Student: The target is a lysozyme inhibitor LprI family protein from Gammaproteobacteria, possibly just one domain: MRATLAFIICMLLVQHAFADSHALRAEEKECGEHMSYKRISSCFSALYIKADQELNDQYSRLSNSIDAENRSNLVTAQRLWVKFREADCLFSEPRKESDHIVSSGHSICLTRRTLDRLEQLENYNVKKGCNGCAW

The starting binder is a nanobody, numbered sequentially rather than by an antibody scheme: EVQLAESGGGLVEPGGSLRLSCAASGRTFDIVHMGWGRQAPGKQRELVATILESGSANYVDSVKGRFTISRDNAKNTVYLQMNSLKPEDTAVYYCNARYGEGDEPMQESWGQGTQVTVSS

This is the structural model for those sequences.
């Protein structure tokens, strides 16, 4: 009985953390349901702007909640990650190179990388002054 | 700090066009995004267009196909070509830059804003 209650509470906390990105993942699914590549591309382009803003908000919250040493490591990781996102998407889904399916893929790549990173930052279990503690 | 200087706002009739520009100056090394936001009366400021260092552009649905963002990396200048303007585009438009500087956390700067009014 006690183990079951602790498991339920833990699942509720995890679900609450995922809820911050959950609406954006639902929008991602809706973007993929459009009938044309032009509408898919437009939808993902708009979603990217929203996802990037939410990522930067979450990054700021995390940065403000950890000590100076861990903040320095986070700053370095995020700056490298931002460069990776752009370079990776230019390689894997080149922007505006052809009239074929690849022309919409760039915005999709940017959006998906951004949502993945948002979830990574949301999933860190930190206490003020104790980064990496079990919690 | 990145300093942002905007120009190009004004009064225009529905269906008209305006071109905004914004020059970034100061100590800038890793400008990740440049972009344009707008704040309509009674609303929160929202980004409507962004452009990456590579030229990759993204737009909100309400401006896609009518607005075009571009940048001149040599001049650290971003432009917003606004065509087919509608009364609902009336807002103060703000230039935006997000950048890394030295070992500091990634930072964001906004310009002073320029008024765009679309009315008959």

Where does it sit?

Tutor: On a mostly helical surface. CDR2 lies along target S45, Y48, I49, E86 and L110 and reaches R95 in a loop. CDR1 meets target Y48, D52, V82 and K83, while CDR3 runs past D52, V75 and R79. Every structure and outcome here is a computed prediction, with no laboratory measurement behind it.

Student: What does H33→Q do in CDR1?

Tutor: It is predicted to strengthen binding. The histidine hydrogen-bonds to and packs against target Y48 and D52, whereas glutamine shows only the Y48 bond in this model. A flexible amide may suit this polar spot better than a ring, though the contacts alone don't explain the gain. This design becomes the baseline.

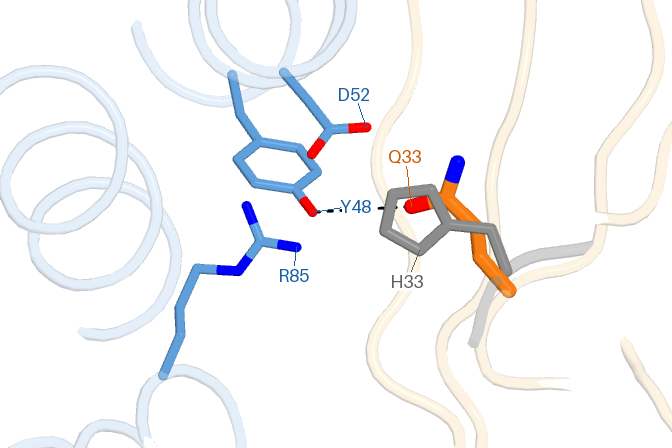
H33→Q beside target Y48, D52 and R85, with the old side chain gray, the new one orange and target residues blue. Only one of the repeated predictions is pictured each time, with dashes for its possible hydrogen bonds; the text goes by what most predictions agree on, which may be fewer bonds.

Student: And D30→L, L52→E and G102→D together?

Tutor: They are predicted to weaken binding sharply, and the nanobody can no longer be placed reliably. In the baseline, binder D30 forms a salt bridge with target K83, L52 rests against E86 and L110, and the G102 backbone bonds to R79. Leucine cannot form that bridge, and glutamate near target E86 could be repelled, but no one mutation can be blamed.

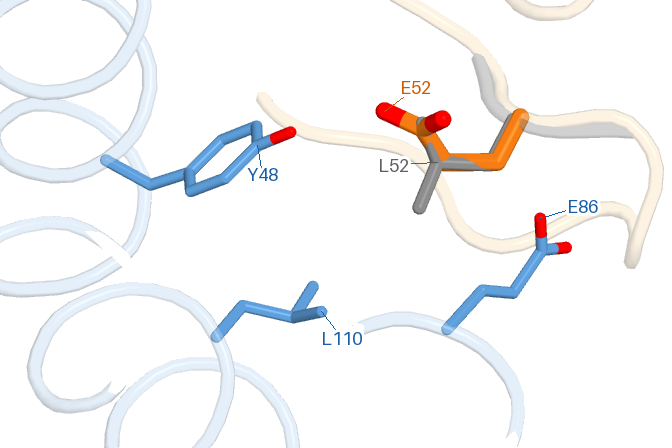
L52→E overlaid on the baseline pose, with target Y48, E86 and L110.

Student: What about G100→F in CDR3?

Tutor: The prediction is stronger binding. Glycine only grazes target R79, while phenylalanine packs against V75, Q78 and R79, plausibly covering valine and the carbon stretches of the two polar side chains. Binder D30 also gains a salt bridge with R79, E53 gains a backbone bond to E86, and M106 shifts from R79 to target Y59. F100 joins Q33 in the baseline.

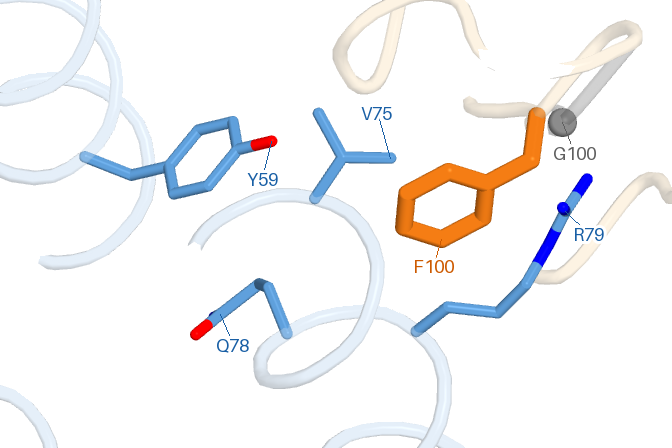
G100→F with target Y59, V75, Q78 and R79.

Student: How does S56→N fare in CDR2?

Tutor: It is predicted to weaken binding. Serine hydrogen-bonds to target R95 and H106. Asparagine bonds to and leans on H106 but gives up R95, and binder E53 loses its backbone bond to E86. The small hydroxyl seems better placed to reach both partners.

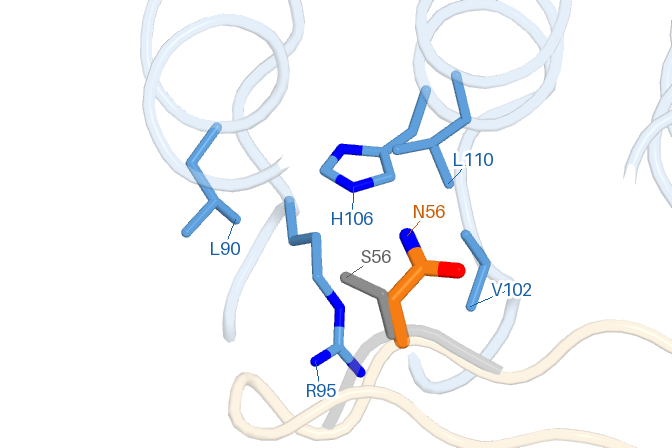
S56→N near target R95, H106 and L110.

Student: And S56→T?

Tutor: Weaker binding is predicted here too. Threonine keeps the bond to target R95 and packs against R95 and H106, but no longer bonds to H106. Binder Q33, E53 and N58 also lose bonds they make in this baseline to target D52, E86 and S107, respectively. The added methyl may nudge the loop, so serine stays.

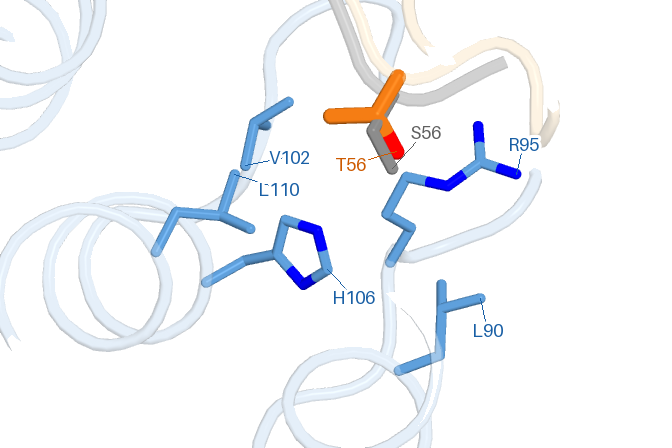
S56→T near target R95, H106 and L110.

Student: What happens with E104→F in CDR3?

Tutor: Predicted binding is essentially unchanged. Either side chain just brushes target V75, although binder P105 picks up contact with S63. An aromatic ring probably offers little without a surface to lie against, and the baseline keeps E104.

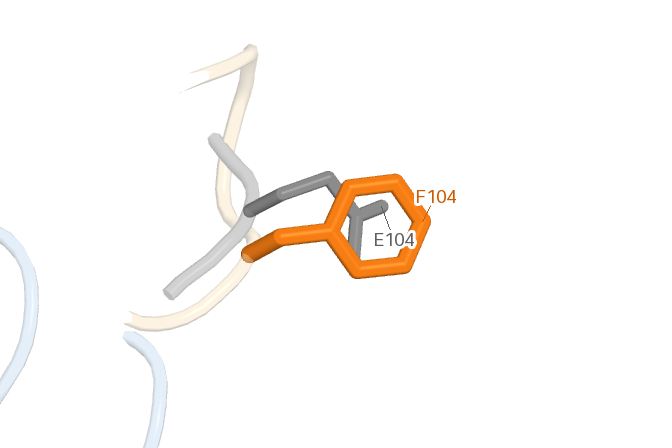
E104→F, with no target residue close enough to be drawn.

Student: What about L52→V in CDR2?

Tutor: That is predicted to weaken binding greatly. Leucine touches target E86 and L110, but valine reaches only E86. Bonds from binder E53 to E86, S56 to R95 and M106 to target Y59 vanish as well. Leucine's reach toward L110 may help seat the whole loop.

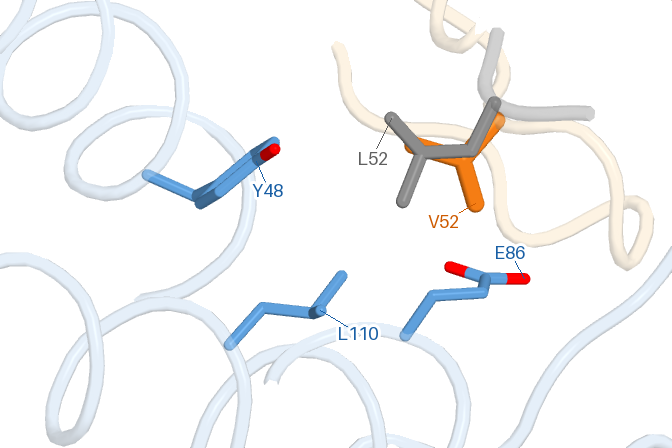
L52→V with target Y48, E86 and L110.

Student: And L52→A?

Tutor: It is predicted to weaken binding, though less than valine. Alanine also keeps target E86 and misses L110, and the bonds from binder Q33 to target D52, E53 to E86 and S56 to R95 go. The contacts don't explain why valine costs more; its branching beside the backbone is one possibility. Leucine remains.

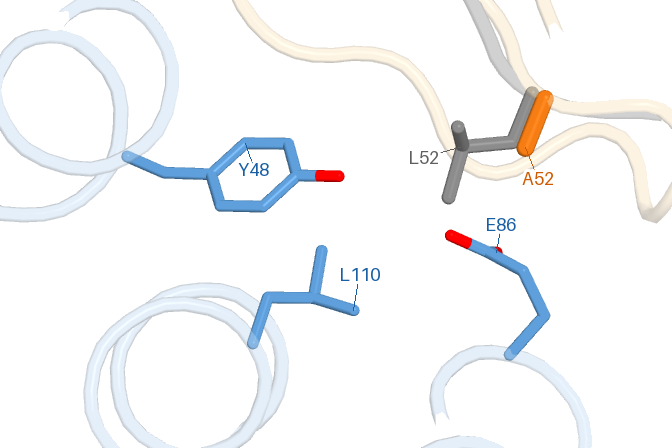
L52→A with target Y48, E86 and L110.

Student: What does G55→S do in the same loop?

Tutor: It leaves predicted binding about level. Glycine sits at the fringe of target E86 and R95, and serine merely skims R95. The hydroxyl finds no clear partner, and the mutation is not kept.

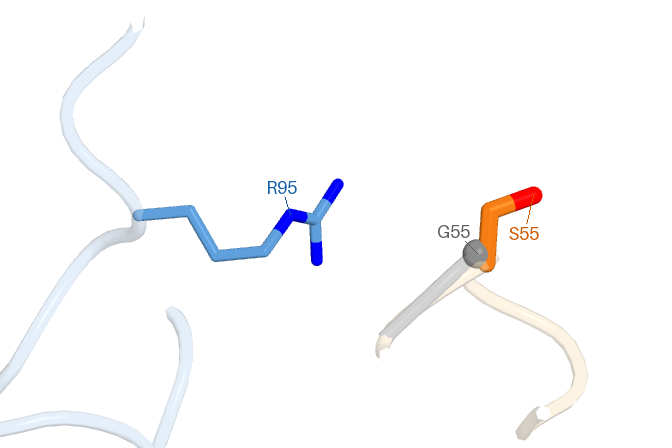
G55→S beside target R95.

Student: How about F29→D, S54→D and F100→G?

Tutor: The combination is predicted to weaken binding severely, leaving no trustworthy pose. Binder F29 has no consistent target contact, though it may support CDR1. S54 bonds to target E86 and R95, so aspartate would bring negative charge beside E86. Glycine at 100 removes the ring lying on V75, Q78 and R79. Any of these could contribute.

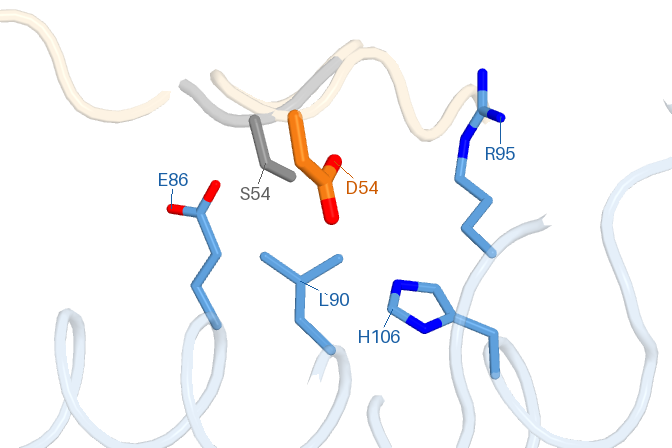
S54→D with target E86, L90, R95 and H106.

Student: And T50→S, N58→K and F100→E?

Tutor: Again the mutations are predicted to weaken binding by a wide margin, with no dependable docking. In the baseline, binder T50 touches target I49, while N58 bonds to S45 and S107 and packs against S45, Y48 and I49. Serine removes a methyl, and lysine and glutamate put charges against partly nonpolar surfaces at 58 and 100. These possible costs can't be separated.

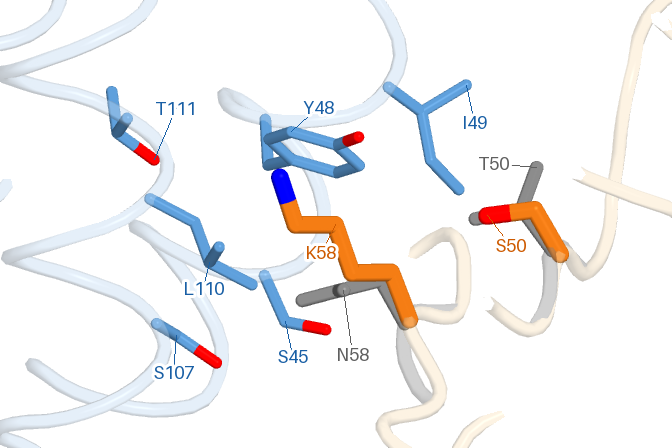
N58→K and T50→S overlaid on the baseline pose, with target S45, Y48, I49, S107 and L110.

Student: What comes of E53→R, S56→T and N58→F?

Tutor: Together they are predicted to strengthen binding. At binder 58, phenylalanine trades hydrogen bonds for packing against target Y48, I49, S107 and L110. T56 leaves R95 and H106 to rest on L110. R53 hardly reaches V82, giving up glutamate's salt bridge with K83 and backbone bond to E86, but also ending the like-charge pairing with E86.

Elsewhere, binder T50 gains contact with Y48, V60 with I49, and the S54 side chain bonds to R95. Binder D30 loses K83, L52 loses E86, and S54 loses its backbone bond to E86. A larger hydrophobic cluster could explain the gain, but no single mutation earns the credit. Since S56→T alone is predicted to weaken binding, context seems to matter. All three enter the baseline.

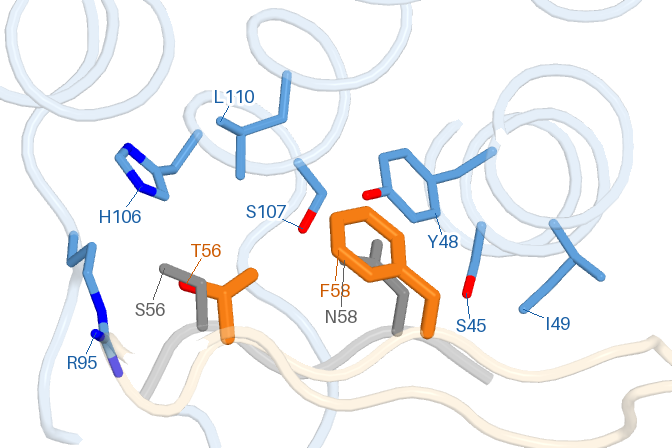
N58→F and S56→T with target Y48, I49, R95, H106, S107 and L110.

Student: What about R98→H in CDR3?

Tutor: Binding is predicted to weaken. Arginine forms a salt bridge with target D52, bonds to its backbone and packs against N56. Histidine, shorter and mostly uncharged, only bonds to target N56. Binder L52 regains E86, but S54 loses its side-chain bond to R95 and V60 leaves I49. Arginine's length and charge appear to matter, and it stays.

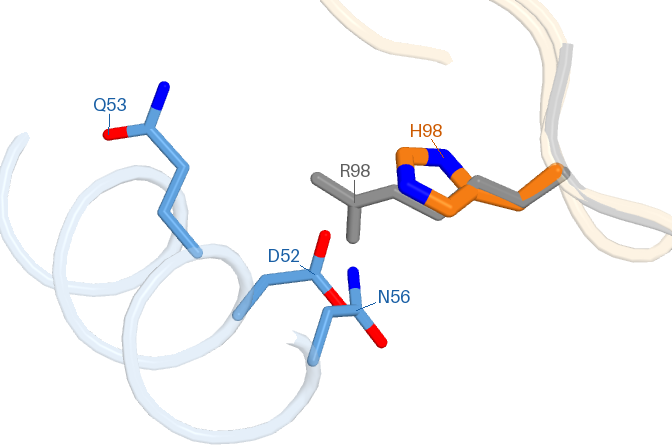
R98→H with target D52, Q53 and N56.

Student: And S54→E, F58→Y and G102→W?

Tutor: A large weakening of binding is predicted, and the pose becomes uncertain. Glutamate replaces a serine bonded to target E86 and R95, risking repulsion from E86. Tyrosine adds a hydroxyl to the ring lying among Y48, I49 and L110. Tryptophan adds bulk where the binder's backbone bonds to R79. Which matters most is unresolved.

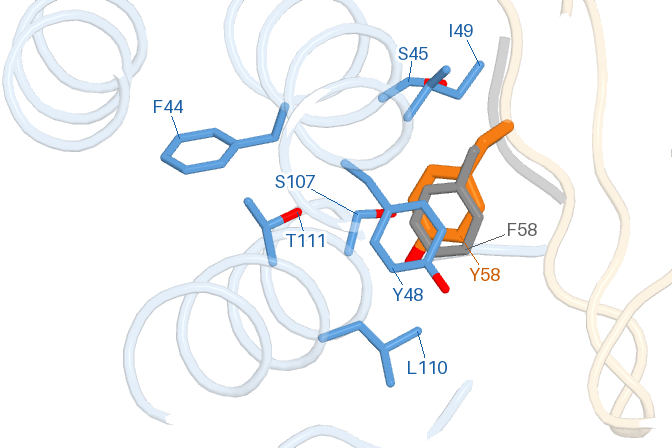
F58→Y with target S45, Y48, I49, S107 and L110.

Student: What does M106→L do in CDR3?

Tutor: It makes little difference to predicted binding. Both residues pack against target Y59 and bond to it through their backbone, so either nonpolar side chain seems adequate. Binder S54 loses its side-chain bond to R95 without evident cost. The baseline retains methionine.

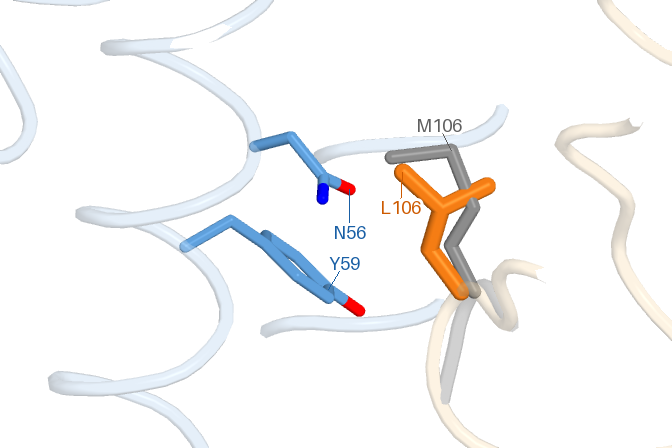
M106→L with target N56 and Y59.

Student: How does L52→Y fare?

Tutor: It is predicted to weaken binding drastically. Binder L52 rests on target L110 in this baseline, and tyrosine yields no credible arrangement, so there are no new contacts to read. The ring may be too bulky for the space.

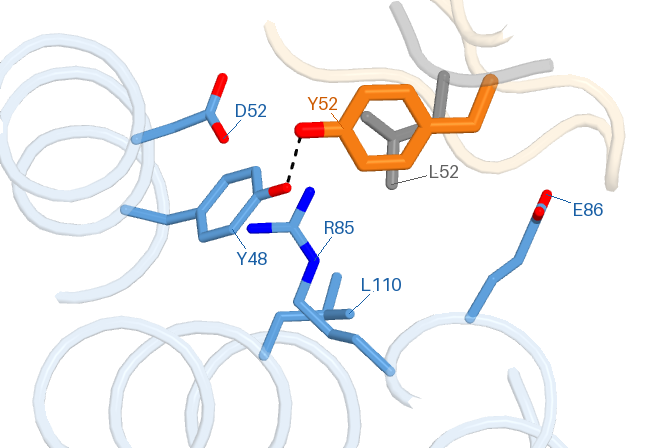
L52→Y with target Y48, D52, R85, E86 and L110.

Student: And L52→R?

Tutor: This too is predicted to weaken binding heavily, with no reliable placement. Despite the acidic target E86 nearby, arginine would replace a nonpolar contact on L110 with a long, charged chain close to target R85. With smaller substitutes also faring poorly, the position seems to need leucine's particular shape.

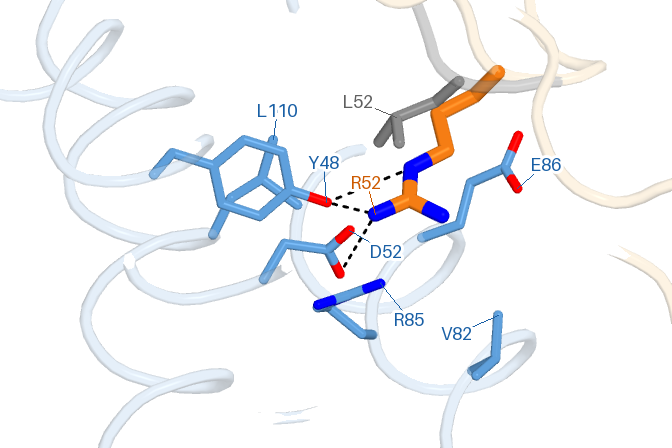
L52→R with target Y48, D52, V82, R85, E86 and L110.

Student: Which design comes out best overall?

Tutor: The baseline carrying H33→Q, E53→R, S56→T, N58→F and G100→F. It is predicted to bind far more strongly than the start, with a confidently modelled interface. Its sequence is: EVQLAESGGGLVEPGGSLRLSCAASGRTFDIVQMGWGRQAPGKQRELVATILRSGTAFYVDSVKGRFTISRDNAKNTVYLQMNSLKPEDTAVYYCNARYFEGDEPMQESWGQGTQVTVSS

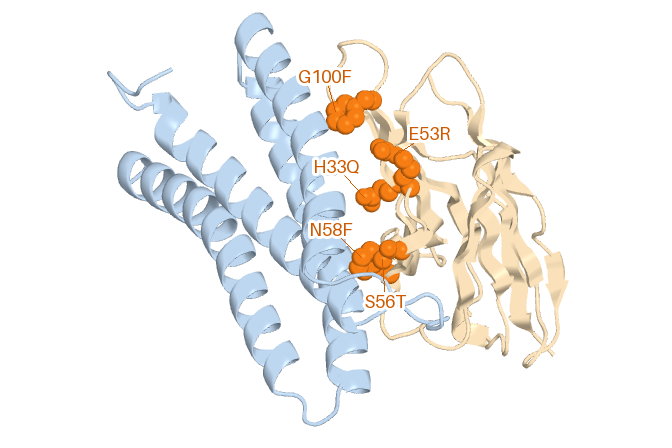
The final complex, with the target pale blue, the binder pale orange and side chains that differ from the start as orange spheres.

Student: So what does this target want from a binder?

Tutor: The predictions favor nonpolar cover on two patches. Target Y48, I49 and L110 take binder L52 and F58, supported by T50 and T56, although F58 and T56 succeed only as part of a set with R53. Target V75, Q78 and R79 take an aromatic ring at binder 100.

Around these patches, they favor well-matched polar groups: binder Q33 for target Y48 and D52, and R98 for target D52. The best design also keeps binder S54 between E86 and R95, and D30 and the G102 backbone against R79, though none of these is mutated alone.

They disfavor shrinking, enlarging or charging binder 52, histidine at 98, and asparagine or threonine at 56 as a lone mutation. Acids at binder 54 and charges at 58 or 100 are suspect, but appear only in combinations. The mutations tried at binder 55, 104 and 106 offer no predicted gain.